# Substitutions in a minibinder against the copper-sensing repressor CsoR

The target is CsoR from Eubacteriales, a transcriptional repressor that senses copper. Its site is a helical surface that mixes hydrophobic, polar and charged side chains.

Target sequence: MNSDKQKALQTLKTCRGQVEAIIKMLEDERYCIDISNQIIAAQGLLKKANKLILTQHMHHCLKEAASNEVERDVKIEEVVGIVNKLIDK

The binder has 70 residues, arranged as two helices joined by a loop.

Starting binder sequence: NEEEEEEKKKLKEEIFNKILFLLSKLKNVNEAEADISGGEEESEEEKELEKEEKEIASEIMFLLKKLIDL

Modelled complex:
Amino acid sequence: MNSDKQKALQTLKTCRGQVEAIIKMLEDERYCIDISNQIIAAQGLLKKANKLILTQHMHHCLKEAASNEVERDVKIEEVVGIVNKLIDK
Amino acid sequence: NEEEEEEKKKLKEEIFNKILFLLSKLKNVNEAEADISGGEEESEEEKELEKEEKEIASEIMFLLKKLIDL
């Protein structure tokens, strides 16, 4: 697994541990606001992991578009779609 | 006119290279954001990185639209 994806994987593993902790908080009947705050933190980790994955993919797509004119327009449209998702957040 | 087509092709390559550079910069920003970890409180450093991320993404979108119009 290349180094670019290692950071995303590590972030996702951290998120998994946080979700497991949230489940235990709910089982322990912890205060609902404390549980909600932990859910929000986990959402942040998922967003960070998604950004890492999408940015690496966009870089790959544009490198391929630069070297392969046949797929160029398709790859450009894919990158436009990804950037729109990133801005819309 | 071959000269106009060659100039347009050269401009497209310049835009491609600039987008690739901006994507590399965006990748570094995203990695720095991930290194701060998923704390419950957003730091000033995290806010600055998110601002930079949005500025880079907007510039990438502008260049992509320019490339599509060529």

All structures and outcomes described here are computed predictions, with no experimental measurement behind them. Each design is built from and compared with the template, meaning the best binder up to that point. Substitutions are always in the binder.

## Glu40 to Gln

Changing loop residue Glu40 to Gln leaves predicted affinity about the same. Neither version can be placed on the target reliably, so there are no contacts to interpret. The starting sequence remains the template.

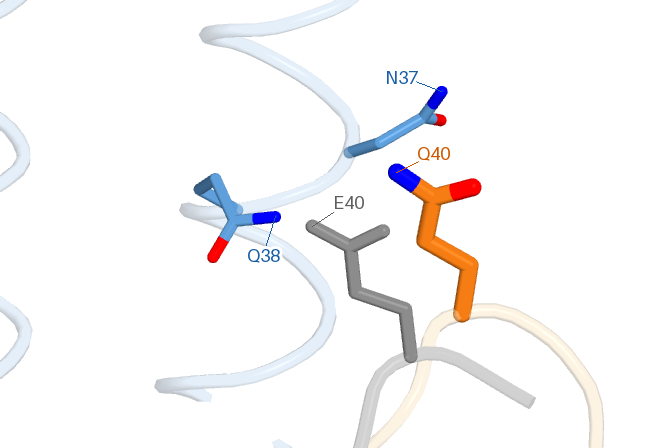
Glu40 to Gln, with the old side chain gray, the new one orange, and target Asn37 and Gln38 blue. Here and below, any dashes link polar atoms that lie close in one sampled model; only those that persist from model to model count as bonds in the text.

## Glu31 to His

With Glu31 to His in the first helix, the modelled interaction gets stronger. The binder now has a credible placement, in which His31 hydrogen-bonds to target Asp4 and rests against target Lys7 and Leu52. Histidine can donate a hydrogen bond to a carboxylate that glutamate would repel, which plausibly explains the gain. His31 is carried forward.

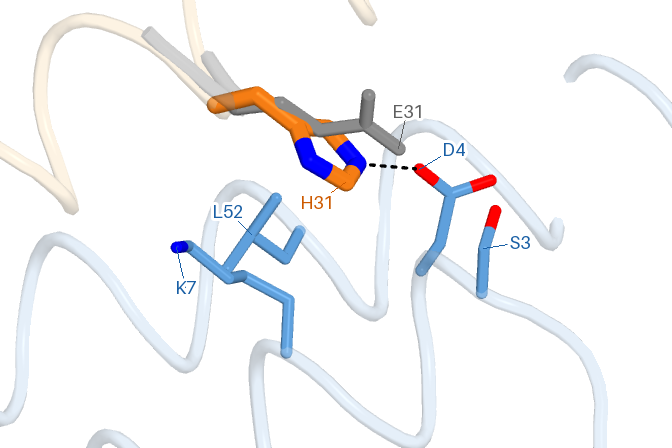
Glu31 to His, beside target Ser3, Asp4, Lys7 and Leu52.

## Glu40 to Phe

Glu40 to Phe, in the loop, is expected to help. Glutamate lies against target Asn37, while the ring also reaches target Ile40. Covering that hydrophobic side chain, or shedding the charge, may be the benefit. This design becomes the template.

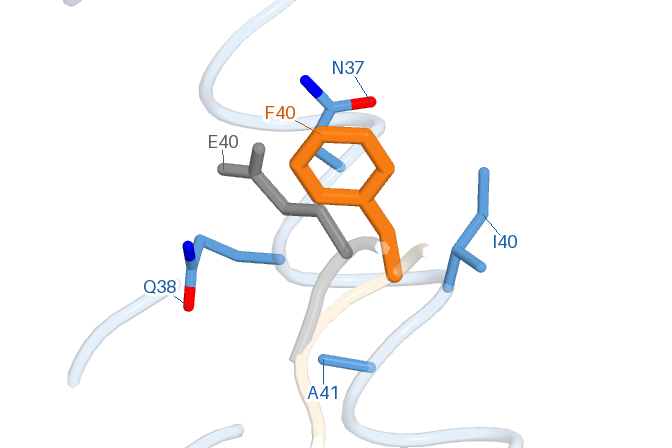
Glu40 to Phe, with target Asn37, Gln38, Ile40 and Ala41.

## Lys12 to Arg and Leu23 to Val

The design combining Lys12 to Arg and Leu23 to Val, both in the first helix, is superior by the score. Neither residue at position 12 holds a steady contact, and Val23 meets target Met58, His59 and Leu62 just as leucine does. Binder Asn30 loses touch with target Leu52. These contacts do not explain the gain, but both substitutions are kept.

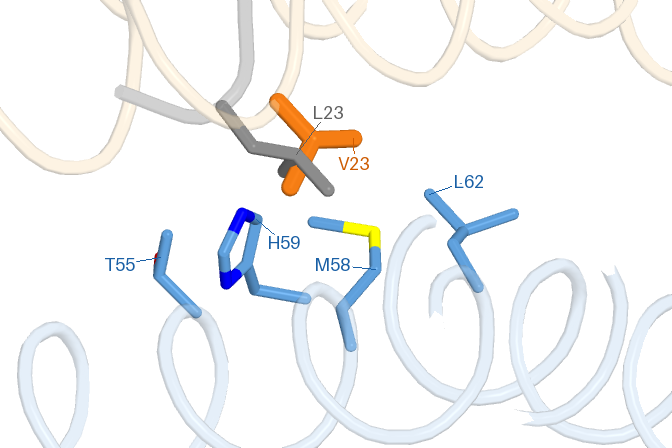
Leu23 to Val, among target Thr55, Met58, His59 and Leu62.

## Ser24 to Asn and Ala57 to Leu

With Ser24 to Asn in the first helix and Ala57 to Leu in the second, predicted affinity is higher. Asn24 preserves serine's hydrogen bond to target His59. Ala57 only grazes target Val83 and Ile87, whereas leucine settles against target Leu86 and Ile87, although binder Met61 loses contact with target Asn84. Fuller hydrophobic packing is a plausible cause, but neither substitution is tested alone. Both enter the template.

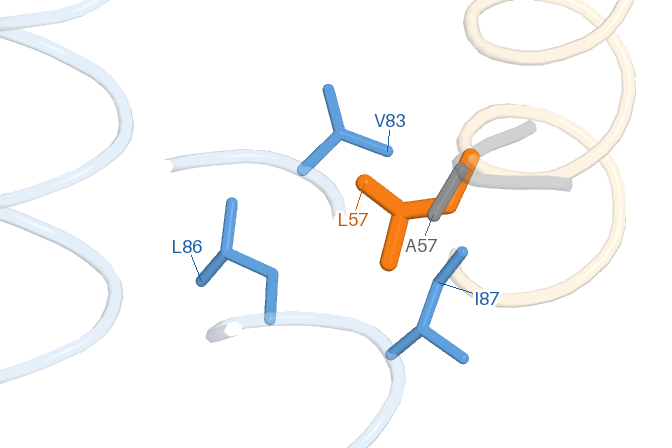
Ala57 to Leu, facing target Val83, Leu86 and Ile87.

## Leu20 to Asp, Val23 to Ile and Phe40 to Ala

Together, Leu20 to Asp and Val23 to Ile in the first helix and Phe40 to Ala in the loop strengthen the modelled interaction. Position 20 trades packing against target Leu62 for contact and a hydrogen bond with target His59, a natural partner for a carboxylate. Ile23 keeps valine's neighbours. Ala40 still touches target Asn37 and Ile40, so those contacts do not require a ring.

Elsewhere, binder Arg12 comes against target Arg72 despite their like charges, and binder Asn24 loses its bond to target His59. Binder Lys27 shifts its packing from target Thr55 to Asp4, against which binder His31 no longer packs. Credit cannot be divided among the substitutions, and all three are retained.

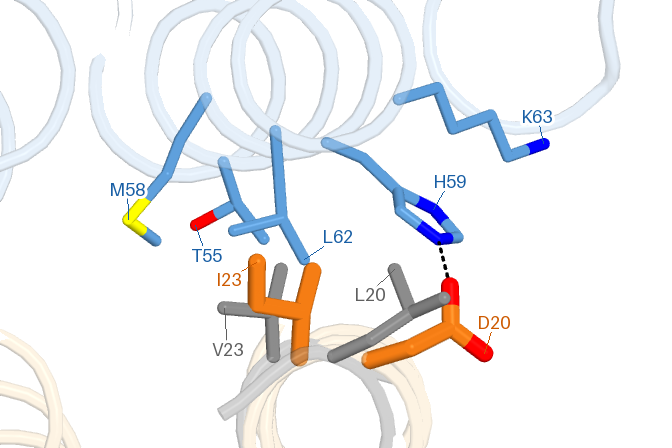
Val23 to Ile and Leu20 to Asp, with target Thr55, Met58, His59, Leu62 and Lys63.

## Asp20 to Met and Ile23 to Val

Pairing Asp20 to Met with Ile23 to Val is expected to hurt. Met20 spreads across target His59, Leu62 and Lys63 but lacks aspartate's hydrogen bond, while Val23 keeps the same partners. Binder Arg12 and Phe16 stop packing against target Arg72, and binder Leu57 leaves target Val83. The polar bond may be worth more than broader coverage, though the smaller valine could contribute. The template stands.

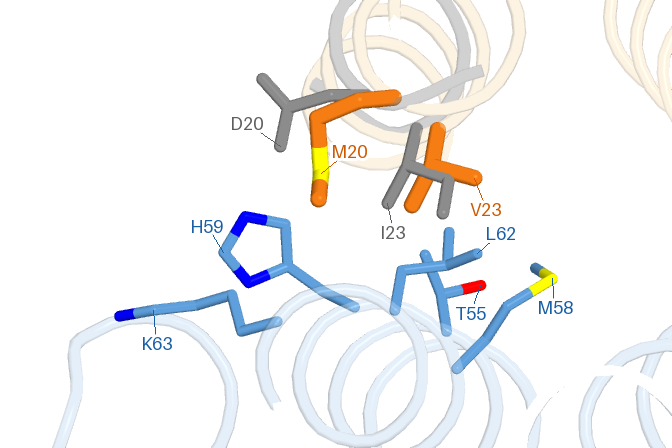
Ile23 to Val and Asp20 to Met, with target Thr55, Met58, His59, Leu62 and Lys63.

## Leu64 to Ile

Leu64 to Ile, in the second helix, is about level by the score. Isoleucine keeps contact with target Val79 and gives up target Val80, suggesting that this hydrophobic patch tolerates some change of shape. The template keeps leucine.

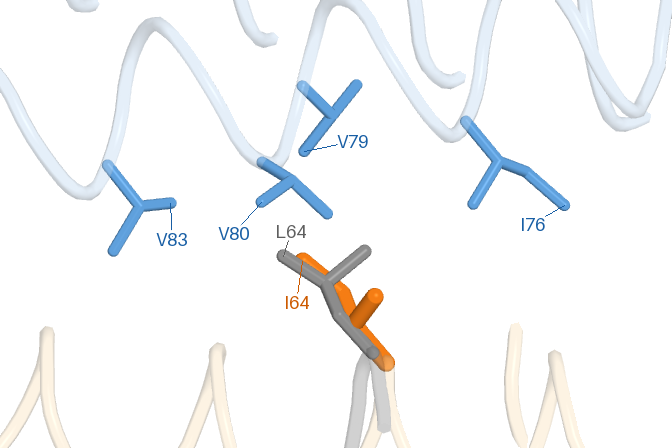
Leu64 to Ile, near target Ile76, Val79, Val80 and Val83.

## Leu26 to His

Leu26 to His, in the first helix, lowers predicted affinity. Histidine still lies against target Thr55, adds a hydrogen bond to it and reaches target Leu86, so the contacts alone do not account for the loss. Partly burying a polar ring may cost more than the bond repays. Leu26 stays.

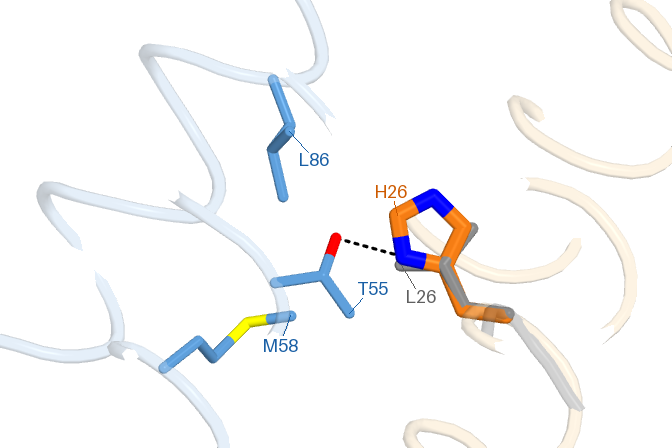
Leu26 to His, beside target Thr55, Met58 and Leu86.

## Ile23 to Asn

After Ile23 to Asn, the modelled interaction gets weaker. Asparagine touches the same target residues, Met58, His59 and Leu62, but binder Asp20 loses its hydrogen bond to that histidine. Leucine, valine and isoleucine all serve here in successive templates, so an amide probably suits this largely nonpolar spot poorly. Ile23 is retained.

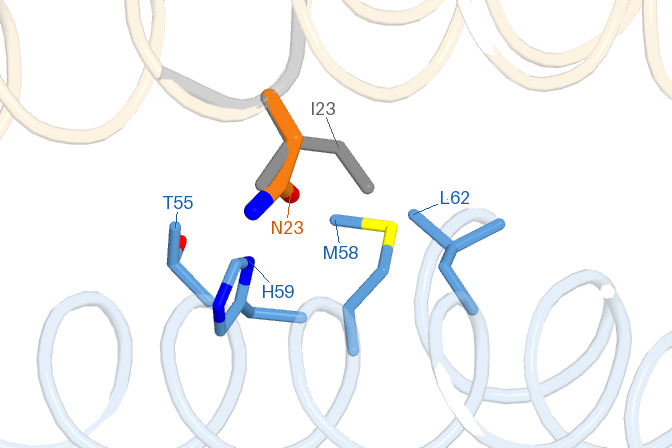
Ile23 to Asn, among target Thr55, Met58, His59 and Leu62.

## Asp20 to Met and Asn30 to Gln

When Asp20 to Met accompanies Asn30 to Gln in the first helix, predicted affinity is much lower. Met20 again exchanges the bond to target His59 for wider packing. Gln30 keeps the hydrogen bond to target Thr55 and contact with target Lys51, but packs against Thr55 instead of target Leu52. Binder His31 also leaves Leu52, while binder Lys27 gains contact with Thr55.

The drop exceeds that of the earlier Met20 design, hinting that the longer amide fits badly, though Gln30 is never isolated. Neither substitution is kept.

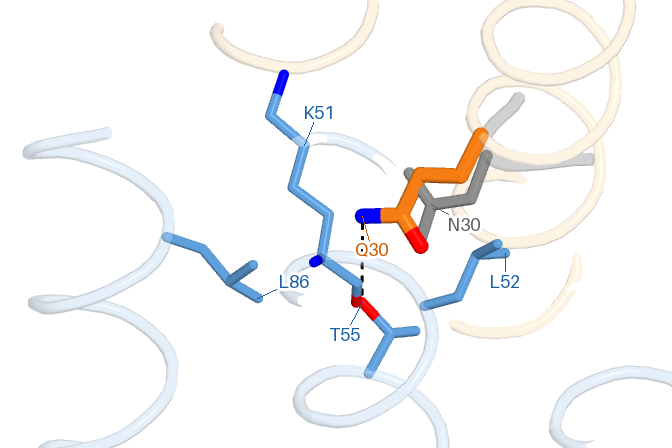
Asn30 to Gln, with target Lys51, Leu52, Thr55 and Leu86.

## Ile19 to Leu and Glu33 to Leu

Ile19 to Leu and Glu33 to Leu, both in the first helix, leave the modelled interaction essentially unchanged. Either isomer at position 19 touches target Leu62. Leu33 forfeits the salt bridge to target Lys51 but preserves the backbone hydrogen bond to target Lys48. That bridge appears dispensable, unless Leu19 offsets its loss. The template is unaltered.

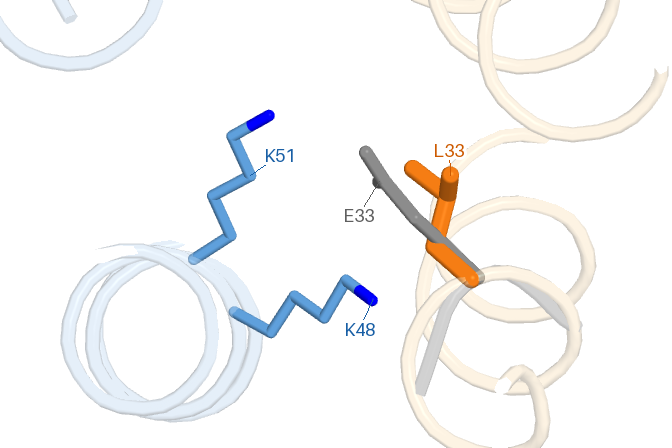
Glu33 to Leu, near target Lys48 and Lys51.

## Phe16 to Asn and Glu33 to Lys

A design with Phe16 to Asn and Glu33 to Lys in the first helix is inferior by the score. Phe16 covers target Leu62, Ala65, Ala66 and Arg72, while the small, polar asparagine merely brushes Leu62 and Ala66. Lys33 keeps the backbone bond to target Lys48 but puts a positive charge beside target Lys51. Lost packing and repulsion may both matter, and the pair is dropped.

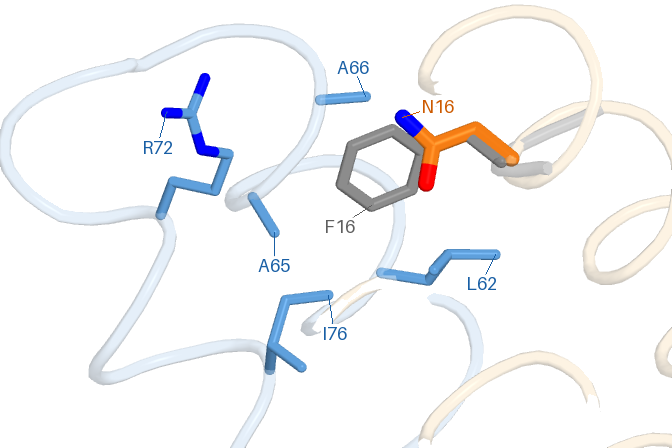
Phe16 to Asn, facing target Leu62, Ala65, Ala66, Arg72 and Ile76.

## Leu26 to Ile and Ala34 to Leu

With Leu26 to Ile and Ala34 to Leu in the first helix, predicted affinity hardly moves. Ile26 stays against target Thr55, and Leu34 adds target Lys48 and Leu52 to alanine's contact with target Lys7. However, binder Lys27 loses its packing and salt bridge with target Asp4, and binder Asn30 leaves target Lys51. Gains and losses may cancel, and neither substitution is adopted.

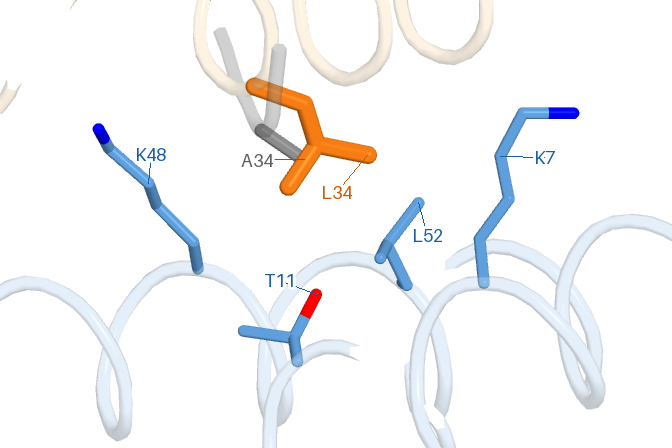
Ala34 to Leu, among target Lys7, Thr11, Lys48 and Leu52.

## Leu26 to Phe and Leu64 to Asn

Leu26 to Phe and Leu64 to Asn, one in each helix, weaken the modelled interaction. Both keep their old neighbours, with Phe26 adding target Leu86 and Asn64 adding target Ile76. Binder Lys27 and Ile60 gain target Thr55 and Met58 respectively, while binder Asn30 and His31 lose target Lys51 and Leu52. An amide on a hydrophobic patch is a likely liability, and the ring may also displace nearby residues. Both leucines remain in the template.

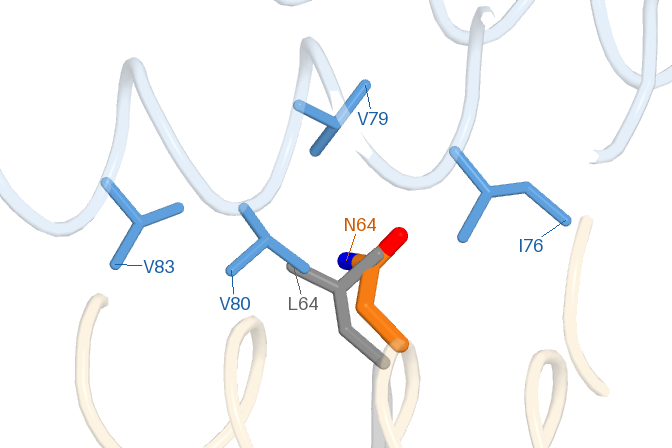
Leu64 to Asn, near target Ile76, Val79, Val80 and Val83.

## Lys9 to Leu and Glu50 to Met

Lys9 to Leu in the first helix with Glu50 to Met in the second is expected to be neutral. Neither position engages the target consistently before or after, so the added hydrophobic surface probably has nothing to cover. The template is unchanged.

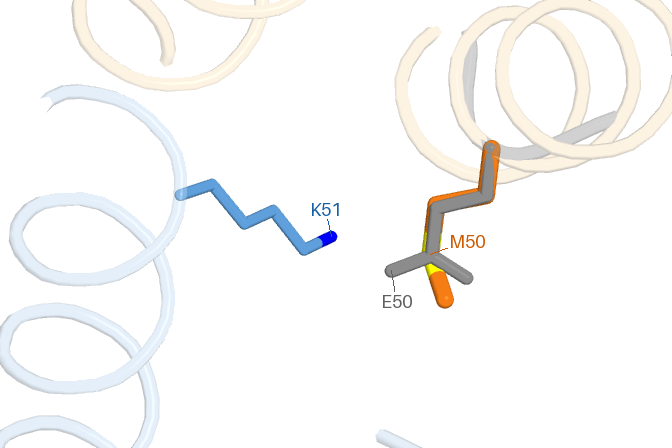
Glu50 to Met, shown with target Lys51.

## Lys27 to His and Leu64 to Trp

Combining Lys27 to His in the first helix with Leu64 to Trp in the second is expected to hurt greatly. His27 touches and hydrogen-bonds to target Asp4, but lacks lysine's salt bridge there and its packing and hydrogen bond with target His59. Trp64 keeps target Val79 and trades target Val80 for Leu62 and Ile76. Binder Leu67 loses target Ile76, and binder Arg12 stops packing against target Arg72. Both a broken polar network and crowding by the indole could be responsible. Neither substitution is carried forward.

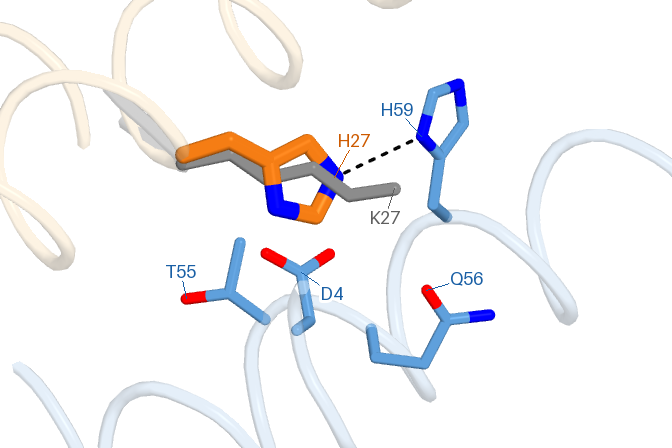
Lys27 to His, with target Asp4, Thr55, Gln56 and His59.

## The resulting binder

The best design overall is the one that introduces Asp20, Ile23 and Ala40, inheriting Arg12, Asn24, His31 and Leu57. It is far superior to the start by the score, and its interface is predicted with confidence.

Final binder sequence: NEEEEEEKKKLREEIFNKIDFLINKLKNVNHAEADISGGAEESEEEKELEKEEKEILSEIMFLLKKLIDL

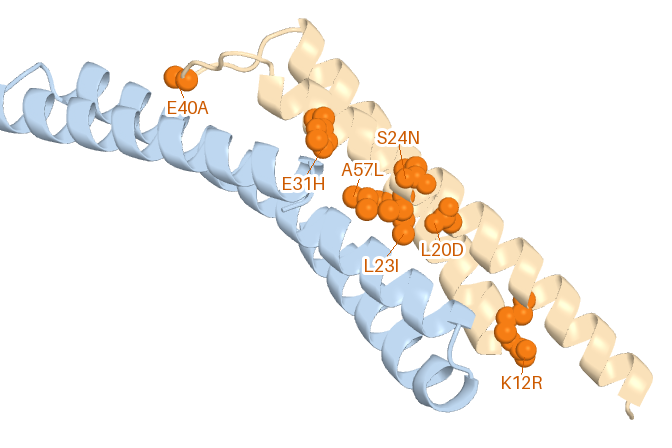
The whole complex, with the target pale blue, the binder pale orange and side chains that differ from the start as orange spheres.

## What CsoR wants from a binder

The predictions favor hydrophobic side chains on both binder helices. Phe16, Ile19 and Ile23 gather around target Leu62, and Leu26 rests on target Thr55. Binder Leu57, Met61, Leu64, Leu67 and Ile68 follow the target's nonpolar face from Ile76 to Ile87. Exchanges between leucine and isoleucine appear tolerated at binder positions 19, 26 and 64.

They also favor well-matched polar partners: binder Asp20 for target His59, a long, positive binder Lys27 spanning target Asp4 and His59, a short amide at binder position 30 for target Thr55, and binder His31 for target Asp4. Of these, only His31 is tested alone. Acidic binder residues Asp35, Glu46 and Glu53 pair with target Lys7, Lys48 and Lys51 respectively, while a nonpolar residue at loop position 40 meets target Ile40.

The predictions disfavor asparagine at binder position 23 and histidine at 26. With less certainty, because the substitutions come in pairs, they also disfavor asparagine at 16 or 64, methionine at 20, histidine at 27, glutamine at 30, lysine at 33, and bulky rings at 26 or 64. Reaching more target residues does not reliably raise predicted affinity, and matching each patch in polarity and size appears to matter more.